The target is an aminoglycoside phosphotransferase from Pseudomonadota.

Target sequence: MAEWPRGWWPIENLDHRRAFREELEAEVGAGHLLKGMALDAIARRDGSDDYLFAAEDGRVAEVRLTFGNHPERPPWPEAVLYESLEAWRRSRRGDMQN

Starting nanobody (both chains are numbered sequentially): QVQLQESGGGLVQAGGSLRLSCAASGTTSNIKAMGWYRQAPGKEREFVAAILRNGRTLYADSVKGRFTISRDNAKNTVYLQMNSLKPEDTAVYYCAVSRTGGFYRGDLAYWGQGTQVTVSS

All structures and outcomes here are computed by a prediction model, and real binding may differ.

Let's talk about p.Thr100Pro/p.Gly102Asn, in the binder's CDR3. It is predicted to hurt binding badly. In the starting design, Thr100 rests against target Gly47 and Ser48, while Gly102 grazes target Asp49, Tyr51 and Phe67. The mutant cannot be placed reliably on the target. Either substitution could restrict the loop's shape.

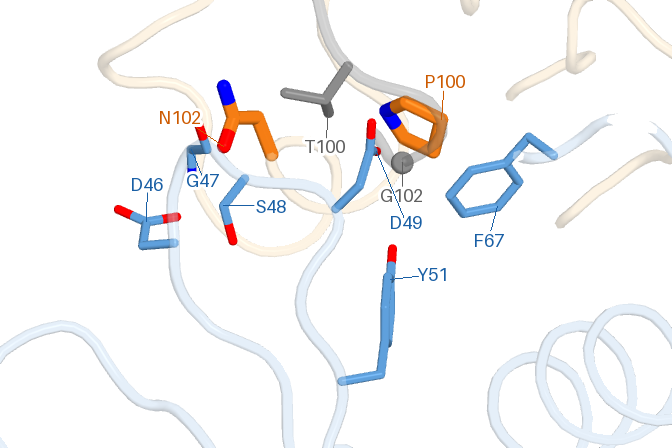
p.Thr100Pro/p.Gly102Asn overlaid on the earlier pose near target Gly47, Ser48 and Asp49, with old side chains gray, new ones orange and target residues blue. Each close-up shows one of several predicted models, with close polar atoms joined by dashes; the description keeps to bonds found in a majority of the models.

Change: p.Gly102Arg/p.Arg105Tyr, in CDR3. Predicted effect on the binder's hold: much looser. Binder Arg105 has no lasting target contact to lose, and Gly102 only skims the surface, yet the mutant has no dependable pose. Position 102 may lack room for arginine, though the paired substitution leaves that open.

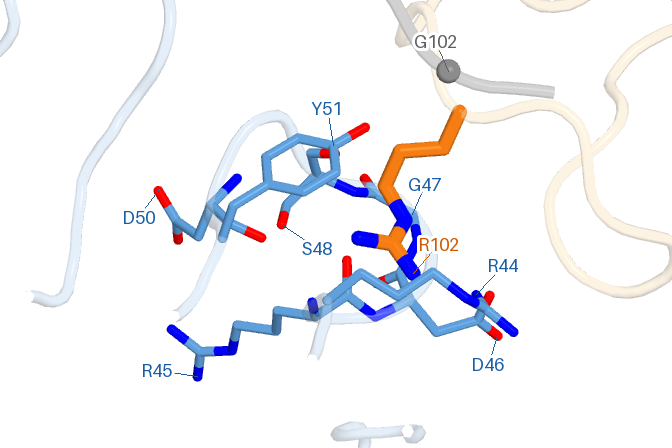
p.Gly102Arg overlaid on the earlier pose, near target Arg44, Asp46 and Tyr51.

What p.Leu58Ile is predicted to do to binding is strengthen it. This CDR2 leucine lies against target His16, and isoleucine also reaches Asp15 and Ala19 on the same helix. Branching nearer the backbone seems to fit this surface better, even though hydrogen bonds from binder Tyr104 to target His16 and from binder Gly106 to target Asp46 disappear. The mutant becomes the running best.

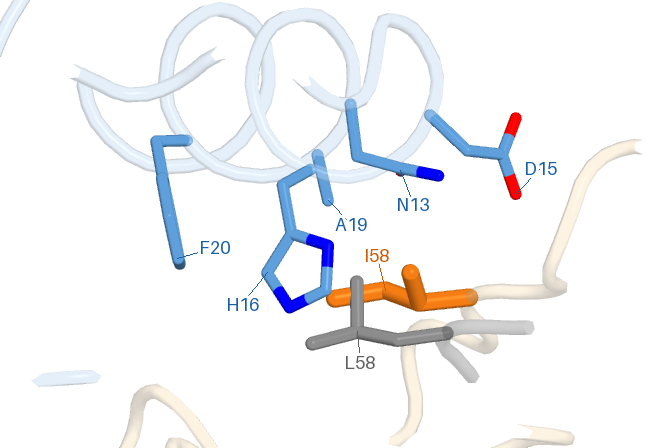
p.Leu58Ile beside target Asp15, His16 and Ala19.

Let's talk about p.Asp107Arg, in CDR3. It is expected to hurt binding severely. Binder Asp107 hydrogen-bonds to the backbone of target Gly47 but sits near the like-charged Asp46, so reversing its charge looks attractive. Instead, no reliable pose emerges. The short side chain's backbone bond may matter more than the repulsion.

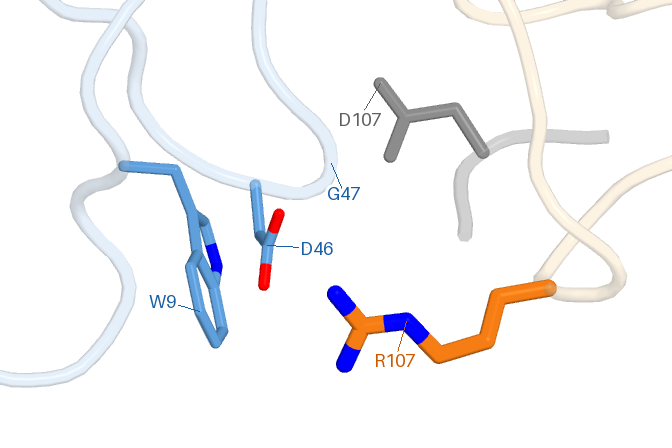
p.Asp107Arg overlaid on the earlier pose, near target Asp46 and Gly47.

Change: p.Arg56His/p.Ile58His, in CDR2. Predicted grip on the target: far looser. Binder Arg56 forms salt bridges with target Glu22 and Glu23 and a hydrogen bond to Asn69. Histidine is shorter and mostly neutral, and at position 58 it puts a polar ring in place of a well-fitting aliphatic group. Either could explain why the model cannot settle on a pose.

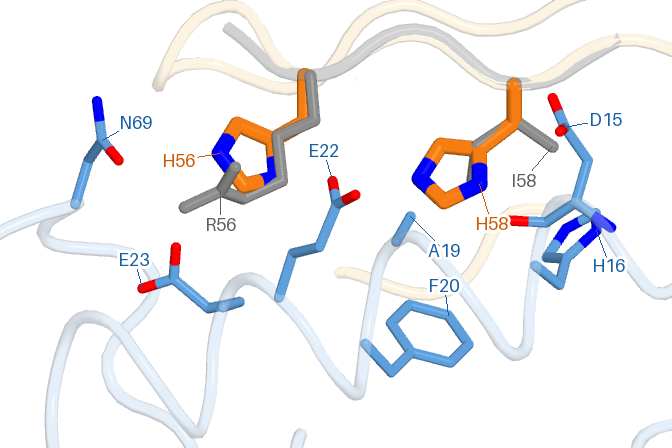
p.Arg56His/p.Ile58His overlaid on the earlier pose, near target His16, Ala19, Glu22 and Glu23.

What p.Thr57Ser is predicted to do to binding is leave it about as is. This CDR2 residue bonds to target Arg18 through its backbone, which serine does equally well, so the lost methyl appears dispensable. Binder Gly102 gains a backbone hydrogen bond to target Tyr51 without evident benefit. The running best keeps threonine.

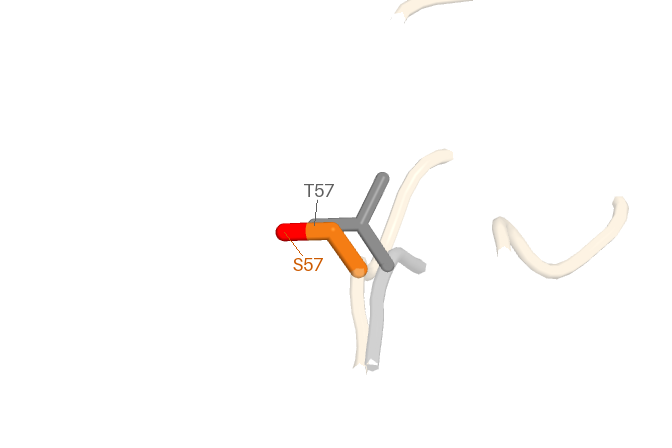
p.Thr57Ser, with no target residue close enough to be drawn.

Let's talk about p.Asn54Lys/p.Asp107Tyr. The model expects it to harm binding greatly. Binder Asn54, in CDR2, hydrogen-bonds to target Glu23 and touches Asn69. Lysine might seem a good partner for that glutamate, but the mutant finds no convincing pose. Replacing binder Asp107 again is a plausible cause, without clearing the lysine.

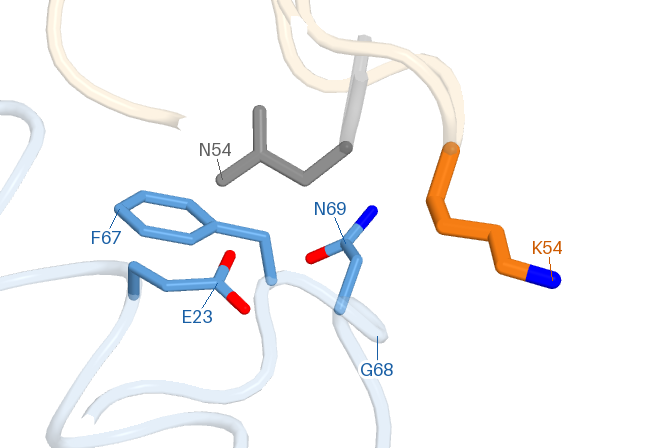
p.Asn54Lys near target Glu23, Phe67 and Asn69.

Change: p.Arg53Lys/p.Gly102Asp. Predicted effect on the hold: much looser. In CDR2, lysine gives up Arg53's faint contact with target Thr66 and Phe67. Binder Asp102 gains a salt bridge to target Arg44, a backbone bond to His16 and contact with Phe20 and Tyr51. Binder Asp107 also pairs with Arg44, while binder Tyr104 leaves Phe20. Burying a charge among aromatic rings may cost more than the new contacts return.

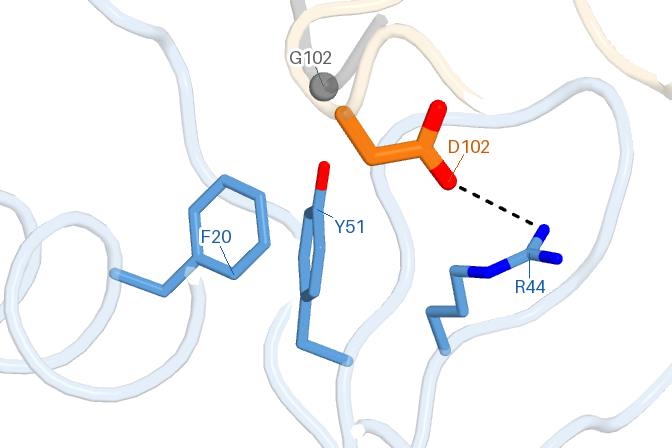
p.Gly102Asp among target Phe20, Arg44 and Tyr51.

What p.Tyr59Leu/p.Thr100Ala is predicted to do to binding is weaken it sharply. In CDR2, Tyr59's backbone hydrogen bond to target Asp15 fades to a light touch with leucine. Binder Ala100 only brushes target Ser48 and Asp49, where threonine sat against Ser48. Framework Asp61 also comes near the like-charged target Asp15. Both sites loosen, so the blame cannot be divided.

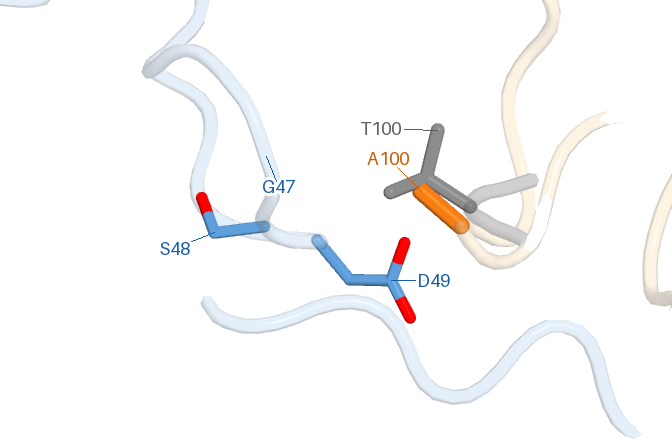
p.Thr100Ala beside target Gly47, Ser48 and Asp49.

Let's talk about p.Arg56Tyr. It is predicted to hurt binding. The tyrosine lies against target Arg18 and Ala19, but the salt bridges to Glu22 and Glu23 and the bond to Asn69 are gone. Framework Lys64 also loses its packing against target Asp15. This lone substitution suggests that the acidic patch needs a long, positive side chain.

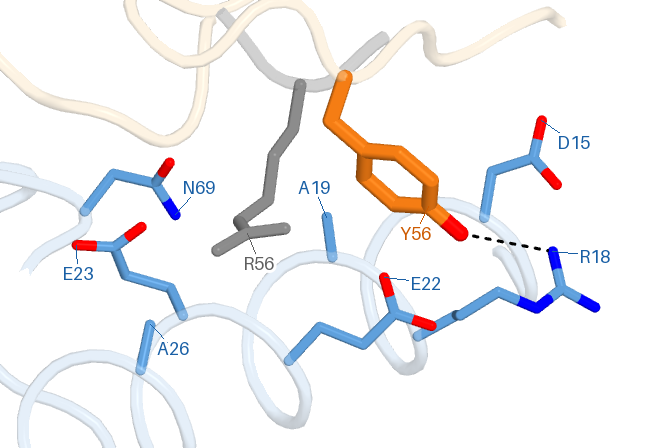
p.Arg56Tyr near target Arg18, Ala19, Glu22 and Glu23.

Change: p.Tyr104Glu, in CDR3. Expected hold on the target: far looser. Glutamate keeps tyrosine's contacts with target His16, Phe20 and Arg44, and adds a hydrogen bond to His16. Elsewhere, binder Asp107 pairs with target Arg44, binder Asn54 slips from target Asn69, and binder Asp61 replaces Tyr59 in bonding to target Asp15, bringing like charges together. The local contacts do not explain the loss, though this partly aromatic site probably prefers a ring to a carboxylate.

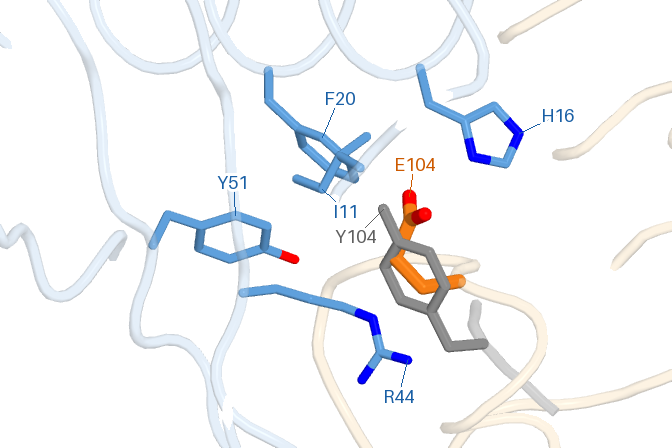
p.Tyr104Glu among target His16, Phe20 and Arg44.

What p.Asn54Asp/p.Gly101Phe is predicted to do to binding is weaken it drastically. Binder Gly101, in CDR3, bonds through its backbone to target Asp49, and the mutant has no trustworthy pose. Phenylalanine may be too bulky there, and aspartate at binder position 54 could repel target Glu23.

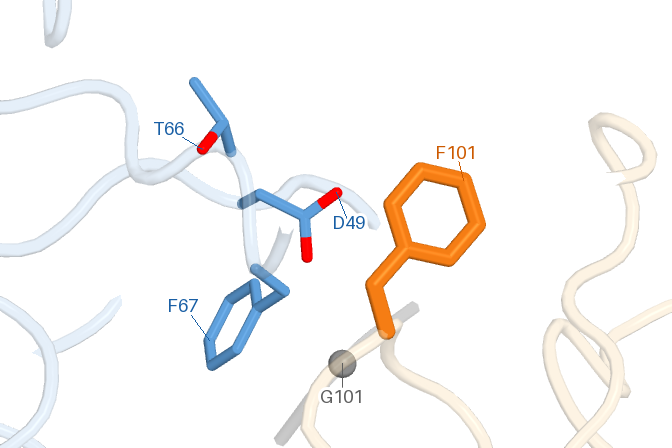
p.Gly101Phe near target Asp49, Thr66 and Phe67.

Let's talk about p.Asn54Gln/p.Thr100Tyr. It is predicted to help binding. Binder Gln54 drops the bond to target Glu23 and lies along Gly68 and Asn69. Where threonine touched only target Ser48, Tyr100 covers Gly47, Ser48 and Asp49 and hydrogen-bonds to the Gly47 backbone. Binder Gly102 also gains a backbone bond to target Tyr51. A broad ring plausibly suits this loop of small residues, but neither substitution is tested alone. Both enter the running best.

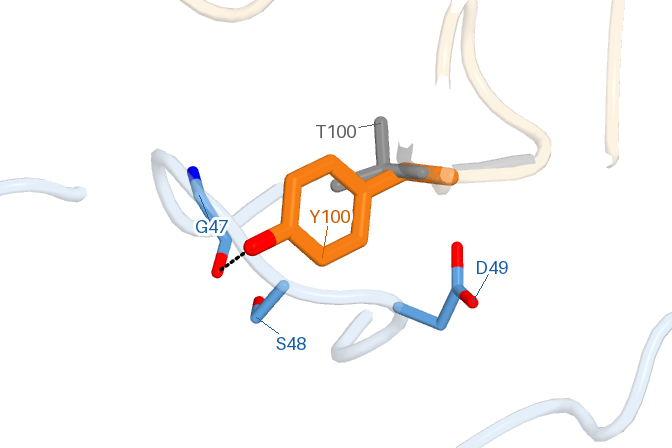
p.Thr100Tyr beside target Gly47, Ser48 and Asp49.

Change: p.Ile58Val/p.Tyr104Asn. Predicted effect on the hold: looser. The shorter valine no longer reaches target Ala19. Binder Asn104 keeps target Arg44 and bonds to Tyr51, but leaves His16 and Phe20, while binder Gly102 loses its backbone bonds to His16 and Tyr51. Smaller side chains probably leave both sites underfilled.

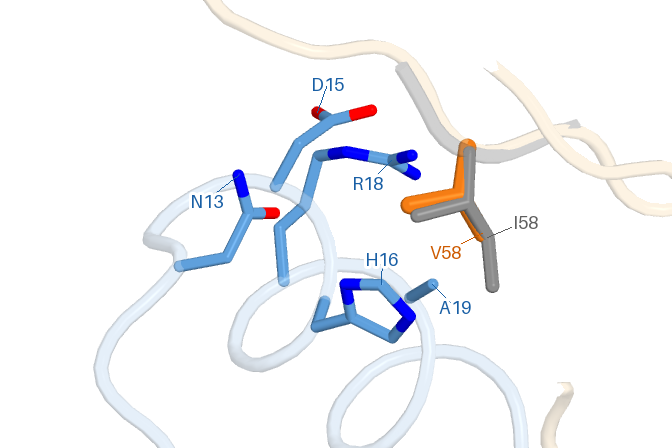
p.Ile58Val near target Asp15, His16 and Ala19.

What p.Lys32Arg/p.Ile58Val is expected to do to binding is weaken it greatly. In CDR1, arginine keeps Lys32's salt bridge to target Asp49 and adds a bond to the Thr66 backbone. Binder Asp107 gains a salt bridge to target Arg44. Valine again misses target Ala19, but the contacts do not account for so large a drop.

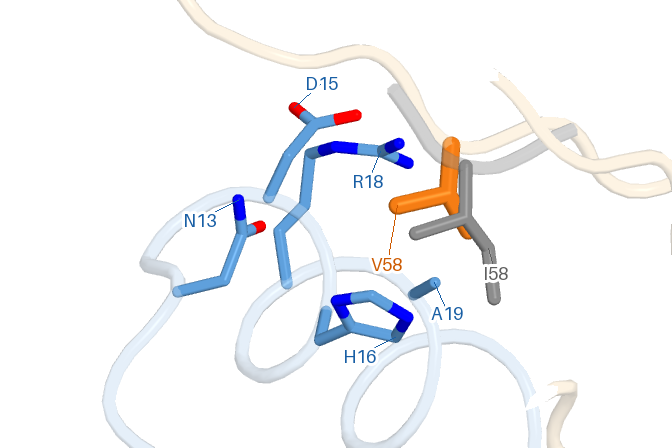
p.Ile58Val with target Asn13, Asp15, His16, Arg18 and Ala19.

Let's talk about p.Leu52Val/p.Gly101Ala. The model expects it to help binding. In CDR2, valine preserves leucine's contact with target Phe67. Binder Ala101 keeps the backbone bond to target Asp49 and now meets Phe67 too, so a methyl may fill a small gap. New backbone bonds join binder Gln54 to target Asn69, and binder Tyr59 and Asp61 to target Asn13. Binder Gly102 lets go of target Tyr51, and binder Tyr104 of target Phe20. The substitutions share the credit, and both join the running best.

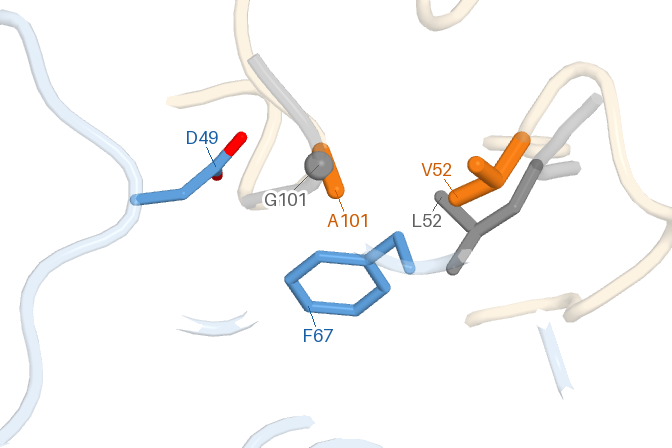
p.Leu52Val/p.Gly101Ala near target Asp49 and Phe67.

Change: p.Arg99Tyr/p.Tyr104Asp, in CDR3. Predicted grip: much looser. Binder Arg99 only grazes target Asp49, whereas Tyr104 rests against target His16 and Arg44. The mutant cannot be positioned with confidence. Losing the ring at 104 is the likelier cause, given the result with glutamate alone.

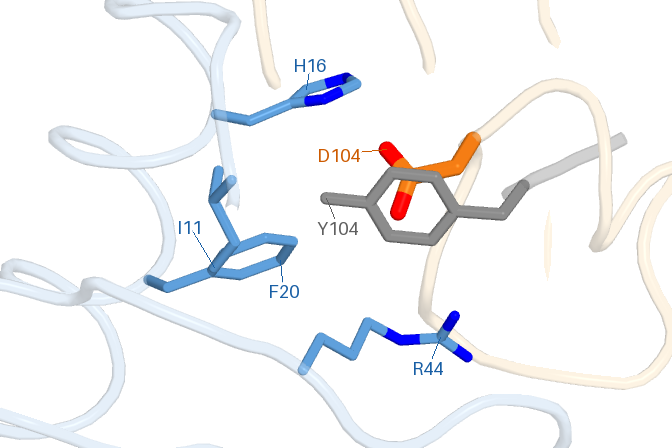
p.Tyr104Asp near target His16, Phe20 and Arg44.

What p.Lys32Asn/p.Tyr59Ile is predicted to do to binding is weaken it severely. Neutral Asn32 loses the salt bridge to target Asp49 and merely brushes it and Phe67. Binder Ile59 keeps its backbone bond to target Asp15, but neither it nor binder Asp61 still bonds to target Asn13. Either loss could be responsible.

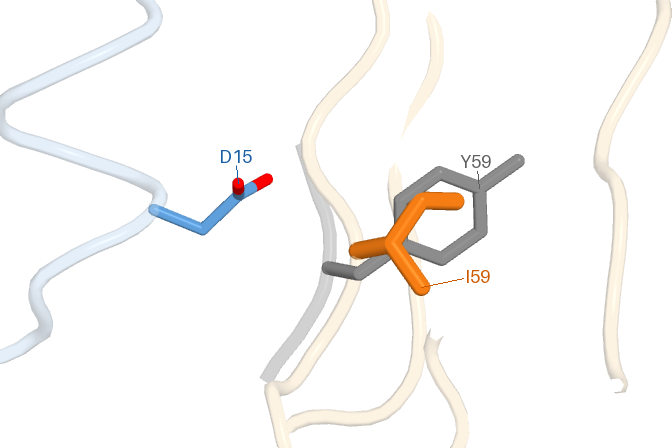
p.Tyr59Ile beside target Asp15.

Let's talk about p.Arg56Asn/p.Tyr104Arg. It is predicted to hurt binding badly, and no credible pose results. Asparagine cannot supply binder Arg56's salt bridges to target Glu22 and Glu23, and arginine at 104 would bring a positive charge toward target Arg44. Each position has already proved sensitive on its own.

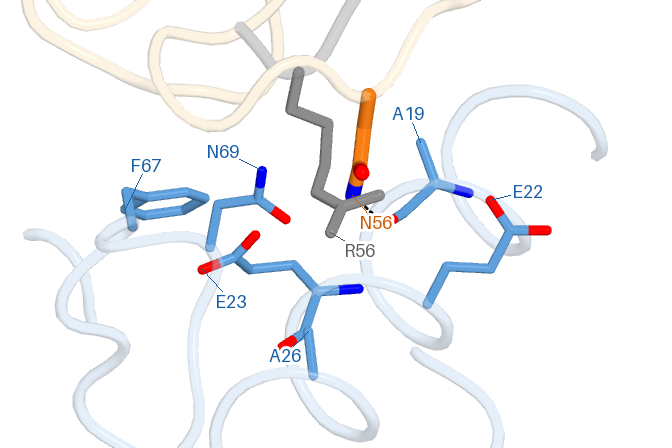
p.Arg56Asn near target Glu22, Glu23 and Asn69.

The best design overall carries p.Leu52Val/p.Asn54Gln/p.Leu58Ile/p.Thr100Tyr/p.Gly101Ala. It is predicted to bind far better than the starting nanobody, with a confidently modelled interface.

Final sequence: QVQLQESGGGLVQAGGSLRLSCAASGTTSNIKAMGWYRQAPGKEREFVAAIVRQGRTIYADSVKGRFTISRDNAKNTVYLQMNSLKPEDTAVYYCAVSRYAGFYRGDLAYWGQGTQVTVSS

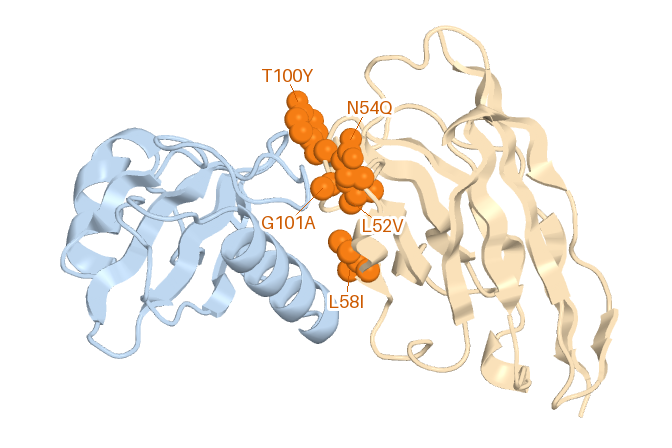
The final complex, with the target pale blue, the binder pale orange and side chains that differ from the start as orange spheres.

Along the target's helix, the predictions favor a long positive side chain, Arg56, facing target Glu22 and Glu23, and a branched aliphatic one, Ile58, against target His16 and Ala19. Binder Tyr104 supplies a ring between target His16 and Arg44. Binder Thr57, Tyr59 and Asp61 add backbone bonds along the target's Asn13 to Arg18 stretch, while framework Phe47 meets target His16 and framework Lys64 pairs with target Asp15.

At the target's Asp46 to Asp49 loop, the predictions favor keeping binder Lys32 for Asp49 and binder Asp107 for the Gly47 backbone. On evidence from paired substitutions, they also favor a broad Tyr100 over that loop, compact Val52 and Ala101 against target Phe67, and neutral Gln54 beside target Gly68 and Asn69.

The predictions argue against replacing binder Arg56, Tyr104 or Asp107. Less directly, they discourage shortening Ile58, swapping Tyr59 for an aliphatic residue, putting a charge at 54, adding much bulk at 101 or replacing Gly102. An extra salt bridge is a poor guide here, since several mutants gain one to target Arg44 and are still predicted to bind far worse.